Antibody Fv variants against a Pseudomonas anti-anti-sigma factor

The target is a Pseudomonas anti-anti-sigma factor: MSTQAHLGEKVPGVMTLSGLLDHQTTVSLRQEGQRYIQQSSTDVIVIDCAGVERSNSAGLSLLLSFQRDVLQAGKKLEVWNLPADMKQIASVSGLLDILPLSH

The starting Fv, numbered sequentially along each chain, is: VH: QVQLVQSGAEVKKPGASVKVSCKASGYTFTDYFIHWVRQAPGQGLEWMGRINTAGGVKKYAPRLQDRVTMTRDTSTSTVYMELSSLRSEDTAVYYCAREALISDSGLWGMDYWGQGTTVTVSS VL: DVVMTQSPLSLPVTLGQPASISCKSSQSLQISPNRNYLNWFQQRPGQSPRRLIYKASNLDSGVPDRFSGSGSGTDFTLKISRVEAEDVGVYYCMQDLYFPYTFGQGTRLEIK

Structure prediction before any mutation:
């Protein structure tokens, strides 16, 4: 069972996600991430998933919502360290090619 | 096979407006930003702004935002850049360039450029 | 705005010899050890700019491997290991981390 998830900032423009991403833990992160994306001074928003321990489809939905927010703000998105379980969900859902994955 | 073909050269008087077109082919138009960059004679490059061709969201360089308008027509895969209240210092070659909206492989920035459109502003 | 400063502004080079162009930014362009939002463009006489290098050190498709990019943070370098006649032109660095995008003033490479 998930207990905690957290959204933070590593450096300007790098938004971190950590913990267990499911539909219980991601509810509060949606607004927090949207605010960060709008207020950041960088043209590139990075979502760094290195701290994500596990994720289900709610975590993927959160990332897709952030992607929409970044594009609506007229900015660019990169996703770092996408977890294997999110990659699997994206792959079987046919969504892998629409995420801007980086290493 | 990727092409960005721009409209022909323009001669304008101060105070007029100019509208330059950039027609894309050989790729999915709505997967890319289109940027505009200009170059005055003998000078360097100046970024003017960009448009997201899918949703039409624009970002303009602050120096130009009062005078520049960018639009796109997805049915013709064409972006337009209009610059109003022209001055002699707006004399330049105007380039369009594409940049992927979402992609990680080699498409990080302005990878293909149009041929350029010379705009001359003279009295 | 992030100021991009190139040196030298004029670079005469003998065919077959190496060339090196410096670009310095007024703010760090580095988000992580491997992510520097710095690009290099080549503009041959009478032509549109062409991207050579993206993310400081990644060679664009179709660009000869005699070109290389290096550096991080605020200090970047473009190198040509052996200059050829086709390399004549103006070279620009550009940052794409901060809005608005800004270019260096350009370095004119000429064969001596």
């Amino acid at each position: 069972m998930s207990t905690q998830a957290h959204l933070g900032e590593k450096v300007p423009g790098v938004m971190t996600l950590s913990g267990l991403l499911d539909h219980q833990t991601t509810v509060s992160l949606r607004q927090e991430g949207q605010r960060y994306i709008q207020q950041s001074s960088t043209d590139v928003i990075v979502i760094d998933c290195a701290g994500v321990e596990r994720s289900n489809s709610a975590g993927l939905s959160l990332l897709l919502s952030f992607q929409r927010d970044v594009l609506q703000a007229g900015k660019k998105l990169e996703v770092w360290n996408l977890p294997a379980d999110m990659k699997q969900i994206a792959s079987v859902s046919g969504l892998l090619d629409i995420l801007p994955l980086s290493h | 096979q990727v092409q960005l073909v721009q409209s022909g050269a323009e001669v304008k008087k101060p105070g007029a407006s100019v509208k330059v077109s950039c027609k894309a082919s050989g790729y999915t138009f709505t997967d890319y930003f289109i940027h505009w960059v200009r170059q005055a004679p003998g000078q360097g490059l100046e970024w003017m702004g960009r448009i997201n061709t899918a949703g039409g969201v624009k970002k303009y360089a602050p120096r130009l935002q009062d005078r520049v308008t960018m639009t796109r027509d997805t049915s013709t895969s064409t972006v337009y850049m209009e610059l109003s209240s022209l001055r002699s210092e707006d004399t330049a070659v105007y380039y369009c360039a594409r940049e992927a909206l979402i992609s990680d492989s080699g498409l990080w920035g302005m990878d293909y450029w149009g041929q350029g459109t010379t705009v001359t502003v003279s009295s | 705005d992030v100021v991009m400063t190139q040196s030298p502004l004029s670079l005469p080079v003998t065919l077959g010899q190496p060339a090196s162009i410096s670009c310095k930014s007024s703010q760090s362009l580095q988000i992580s050890p491997n992510r520097n939002y710095l690009n290099w463009f080549q503009q041959r006489p009478g032509q549109s700019p062409r991207r050579l290098i993206y993310k400081a050190s990644n060679l664009d498709s179709g660009v000869p491997d005699r070109f290389s990019g290096s550096g991080s943070g605020t200090d970047f370098t473009l190198k040509i290991s052996r200059v050829e006649a086709e390399d004549v032109g103006v070279y620009y660095c550009m940052q794409d981390l901060y809005f608005p995008y800004t270019f260096g003033q350009g370095t004119r490479l000429e064969i001596k």

All structures and effects on binding are a prediction model's estimates, presumably reasonable but not measured.

Round 1 makes VH K59S, VH E99Q and VL Y37M. The original residues form salt bridges with target D43 and K76 and a hydrogen bond to target E78, respectively. Predicted binding is much weaker, and the Fv cannot be placed reliably. Losing these polar links together is the likely cause.

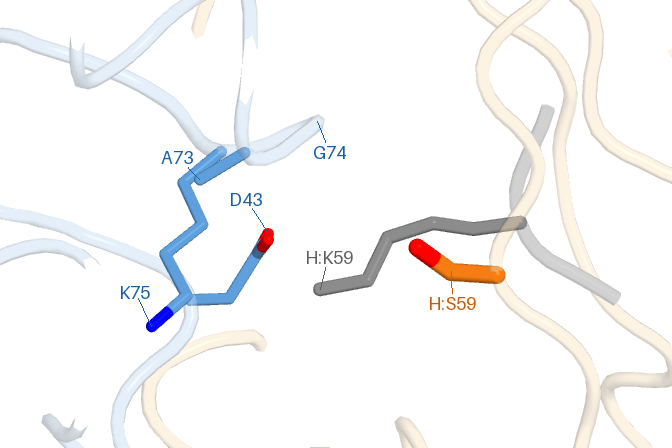
VH K59S near target D43 and G74, with the old side chain gray, the new one orange and target residues blue. Dashes in these pictures mark polar contacts in a single prediction; the description keeps to bonds found in a majority of the models.

Round 2 tries VH E99Y at the salt bridge to target K76, and VL Y37K at the ring touching target V44 and E78. Again predicted binding falls sharply, with no dependable pose. A lysine near E78 apparently cannot make up for the missing acid and ring.

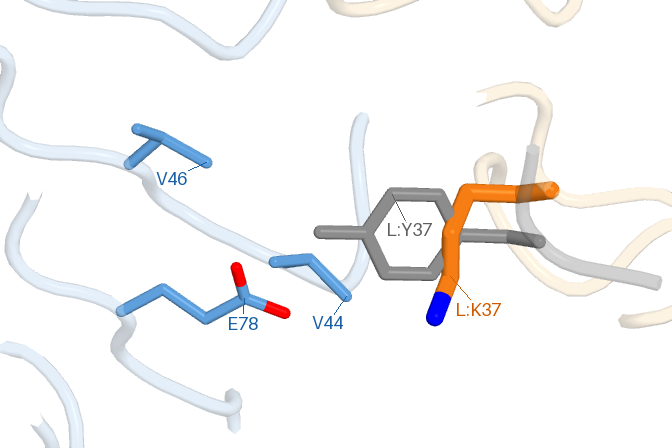
VL Y37K near target V44, V46 and E78.

Round 3 changes CDR-L3 with VL L97H and F99L. The leucine lies against target T42 and V44, while the phenylalanine only grazes S41 and D43. Predicted binding is improved, and this becomes the parent sequence. VL L99 contacts D43 and makes a backbone hydrogen bond with S41. VL H97 keeps a backbone bond to D43 but loses V44, so the gain may come from the smaller residue at 99.

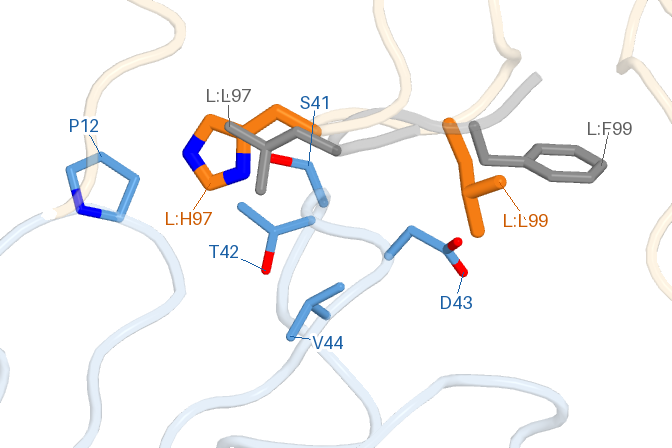
VL L97H and F99L beside target S41 through V44.

Round 4 combines VH R50A, VH E99D and VL I31R. The arginine, in CDR-H2, bonds to target D43 and the G74 backbone, the glutamate pairs with K76, and the isoleucine rests on W80. Predicted binding is reduced. VH D99 keeps the salt bridge and VL R31 reaches target P12 and V14, but VH A50 makes no lasting contact, plausibly the main cost.

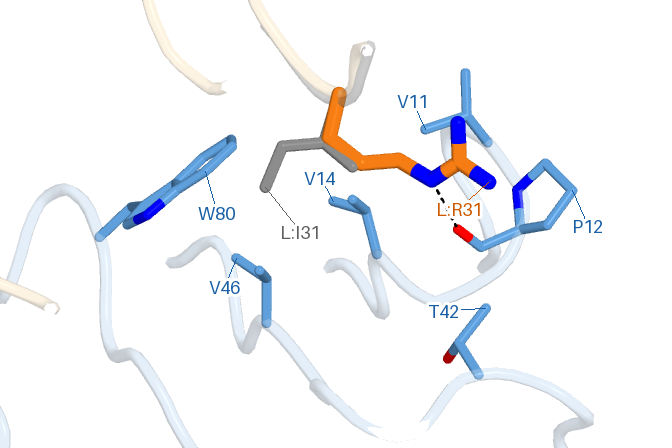
VL I31R near target P12, V14 and W80.

Round 5 makes VH R50M at that arginine, VH V57I at a valine skimming target L71 through G74, and VL Y37H at the contact with V44. The result is much weaker predicted binding. VH I57 meets target Q72, but the methionine and histidine hardly reach their partners, and the added packing seems too little to compensate.

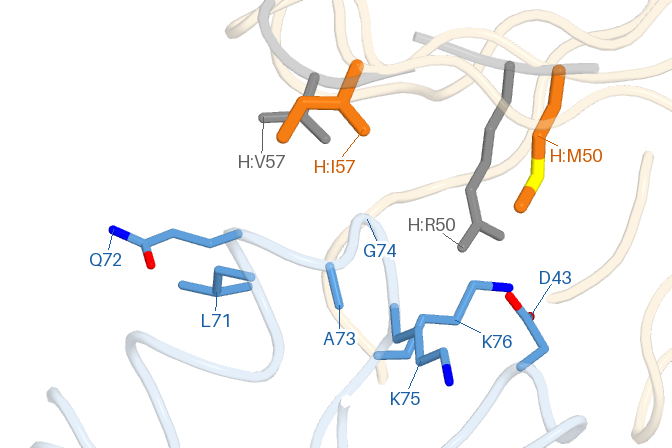
VH R50M and V57I near target D43, Q72 and G74.

Round 6 tries VL Y98R and L99T, whose parent residues cover target S41 through D43. Predicted binding is weaker. VL R98 hydrogen-bonds to S41, while VL T99 loses the backbone bond to it. That loss, or giving up nonpolar surface, may account for the decline.

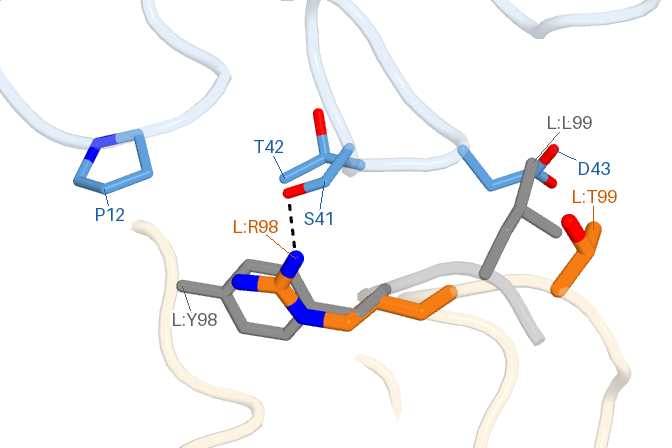
VL Y98R and L99T beside target S41, T42 and D43.

Round 7 pairs VH W108N with VL I31W. The CDR-H3 tryptophan spans target V44 and K76 through E78, and the CDR-L1 isoleucine touches W80. Predicted binding is greatly reduced. VL W31 spreads over target V14, V46 and W80, but VH N108 has no stable contact and CDR-L3 loses some packing. Either the vacated space or the added bulk could be responsible.

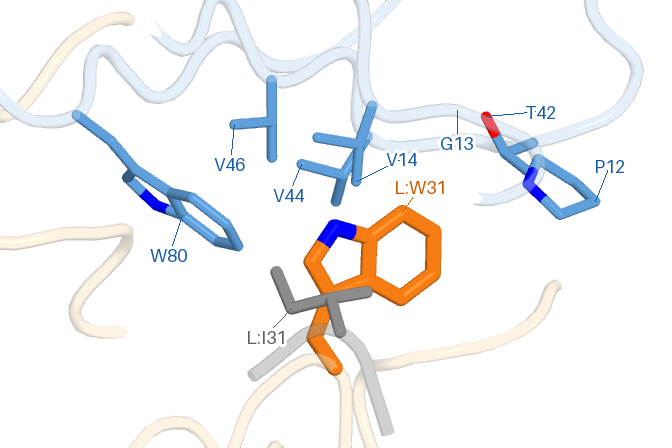
VL I31W near target V14, V46 and W80.

Round 8 makes VH F33L, at a CDR-H1 ring lying on target K76, and VH S105A, at a serine brushing H103. Predicted binding drops steeply. VH L33 scarcely reaches K76, VH A105 has no persistent partner, and VH I102 leaves target P100. A flat ring probably covers the lysine's carbon chain better than leucine does.

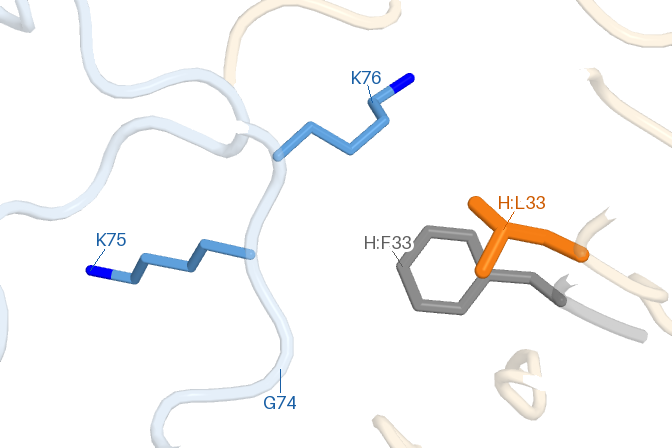
VH F33L beside target G74, K75 and K76.

Round 9 introduces VH R50Y and VL L99H, replacing the arginine paired with target D43 and the leucine bonded to S41 through its backbone. Predicted binding is far weaker. No reliable pose emerges to explain this, though the lost charge is a reasonable suspect.

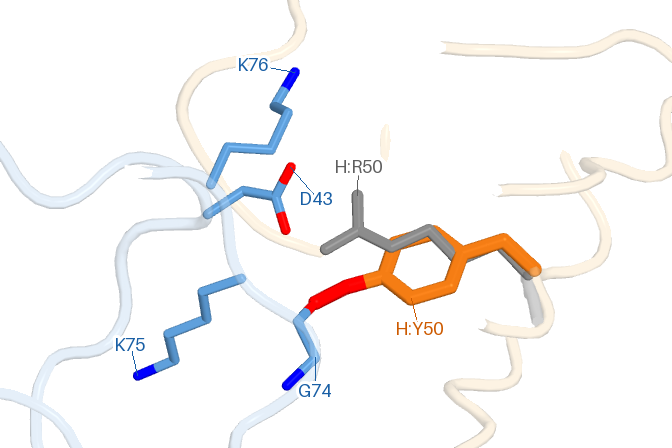
VH R50Y near target D43, G74 and K76.

Round 10 places aromatics with VH V57F, at the light contact around target Q72, and VH E99W, at the partner of K76. This greatly reduces predicted binding and leaves the placement uncertain. Tryptophan cannot form the salt bridge, and either ring may crowd the site.

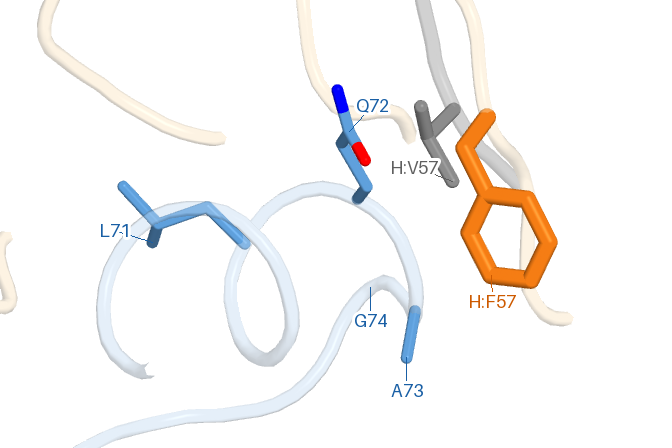
VH V57F beside target L71 through G74.

Round 11 makes VL I31L, at the contact with target W80, and VL H97L, restoring the starting residue against T42. Predicted binding is much stronger, and both changes enter the parent sequence. VL L31 touches target V14 as well as W80, VL L97 regains V44, and VL Y37 recovers its hydrogen bond to E78. Leucines seem to fit this nonpolar patch, though their separate shares are unknown.

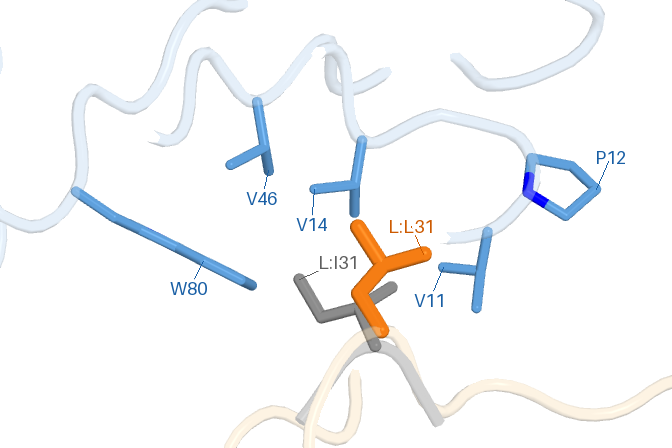
VL I31L near target V14, V46 and W80.

Round 12 combines VH R50Y, at the salt bridge to target D43, with VL Y98L, at the ring over S41 and T42. Against the new parent sequence, predicted binding is sharply reduced. VH Y50 hydrogen-bonds to D43 and G74, and VL L98 retains only T42. Neutral hydrogen bonds may be a poor substitute for the charge pair, and the lost ring may add to the cost.

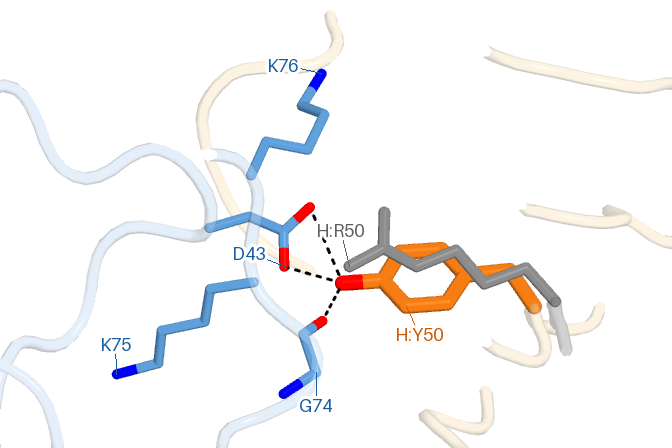
VH R50Y with target D43 and G74 through K76.

Round 13 joins the same VH R50Y to VL L31A, shortening the leucine on target V14 and W80. Predicted binding is much weaker, without a trustworthy pose. Presumably the design loses both a salt bridge and nonpolar packing.

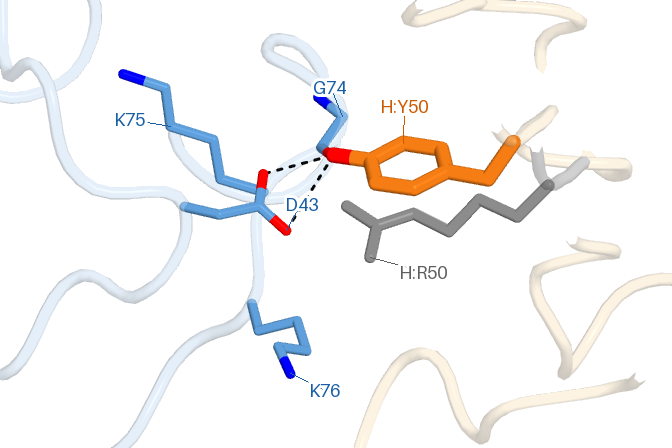
VH R50Y beside target D43, G74, K75 and K76.

Round 14 makes VL L97Y and Y98L, exchanging the leucine on target T42 and V44 with the tyrosine on S41 and T42. A large reduction in predicted binding follows. Both new residues touch T42, but their contacts with V44 and S41 are gone, suggesting that the order of these shapes matters.

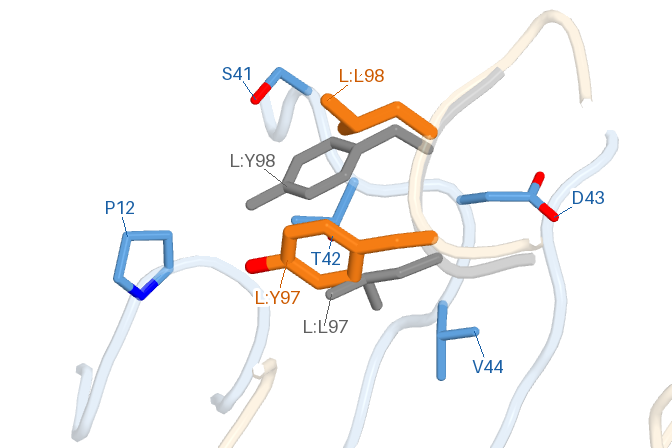
VL L97Y and Y98L beside target S41 through V44.

Round 15 tries VH V57S, at the glancing contact near target Q72, with VH E99W, at the salt bridge to K76. Predicted binding is far weaker. VH S57 remains marginal, VH W99 finds no steady partner, and VH F33 also comes off K76. Disruption around that lysine is the likeliest explanation.

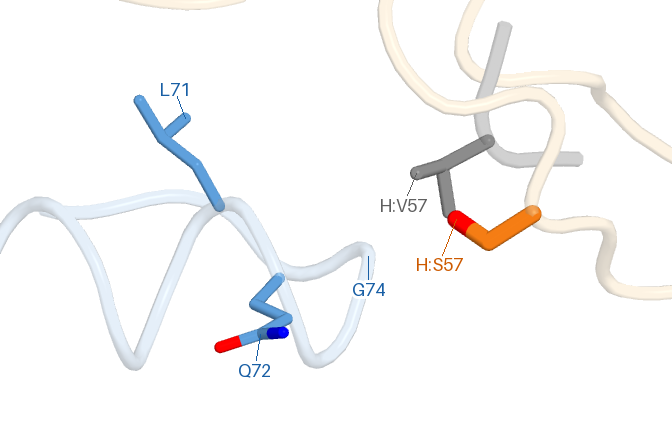
VH V57S near target L71, Q72 and G74.

Round 16 makes VH D104K, VH S105D and VL R35E. The two CDR-H3 residues only skirt the target's C-terminal end, while the arginine lies on W80 and hydrogen-bonds to S102. Predicted binding is improved, and all three changes are kept. VH K104 bonds to the backbone of target L96, D97 and L99, and VH D105 pairs backbone to backbone with L101. VL E35 keeps W80 and bonds to H103. The lysine may suit the exposed carbonyls at a helix end, and together the gains apparently outweigh placing VL E35 near the like-charged target E78.

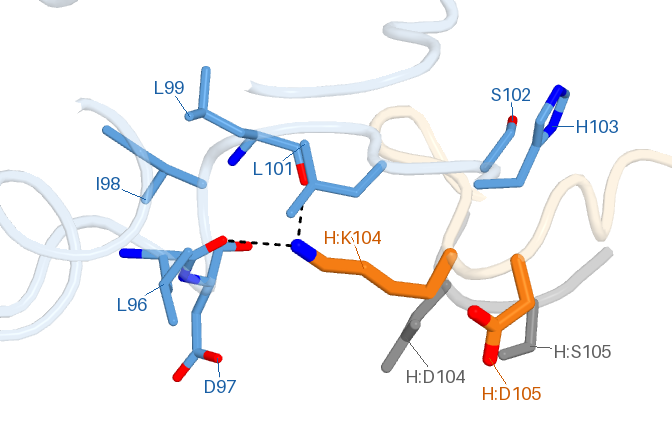
VH D104K and S105D near target L96, D97, L99 and L101.

The round 16 design is the best overall, with much stronger predicted binding than the start. It carries VH D104K and S105D and VL I31L, R35E and F99L: VH: QVQLVQSGAEVKKPGASVKVSCKASGYTFTDYFIHWVRQAPGQGLEWMGRINTAGGVKKYAPRLQDRVTMTRDTSTSTVYMELSSLRSEDTAVYYCAREALISKDGLWGMDYWGQGTTVTVSS VL: DVVMTQSPLSLPVTLGQPASISCKSSQSLQLSPNENYLNWFQQRPGQSPRRLIYKASNLDSGVPDRFSGSGSGTDFTLKISRVEAEDVGVYYCMQDLYLPYTFGQGTRLEIK

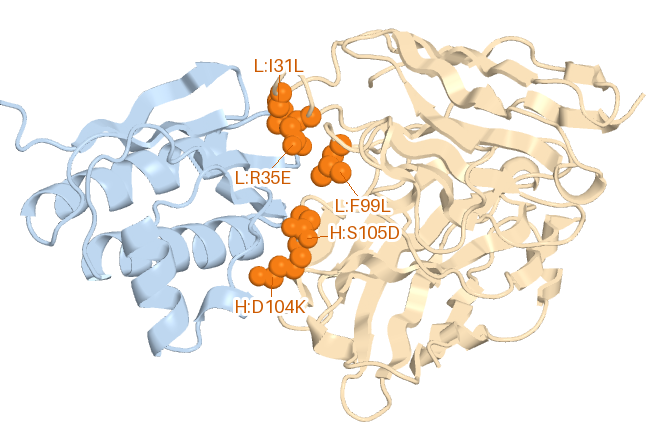
The final complex, with the target pale blue, the binder pale orange and side chains that differ from the start as orange spheres.

The predictions favor complementary charges at the center of the site: VH R50 for target D43, VH E99 for K76 and VL K55 for E78. Aromatic VH F33, VH W108, VL Y37 and VL Y101 surround these pairs, although VL K55 and Y101 are never varied. The preferred packing comes from leucine at VL 31 against target V14 and W80, and from leucine, tyrosine and leucine at VL 97 to 99 along the target's S41 to D43 loop. VH K104, VH D105 and VL E35 extend the hydrogen bonding to the target's C-terminal end.

The predictions disfavor neutral residues at VH 50 or 99, replacing the contacting aromatic rings, and tryptophan, arginine or alanine at VL 31. Every round combines changes, so each preference at a single position remains an inference.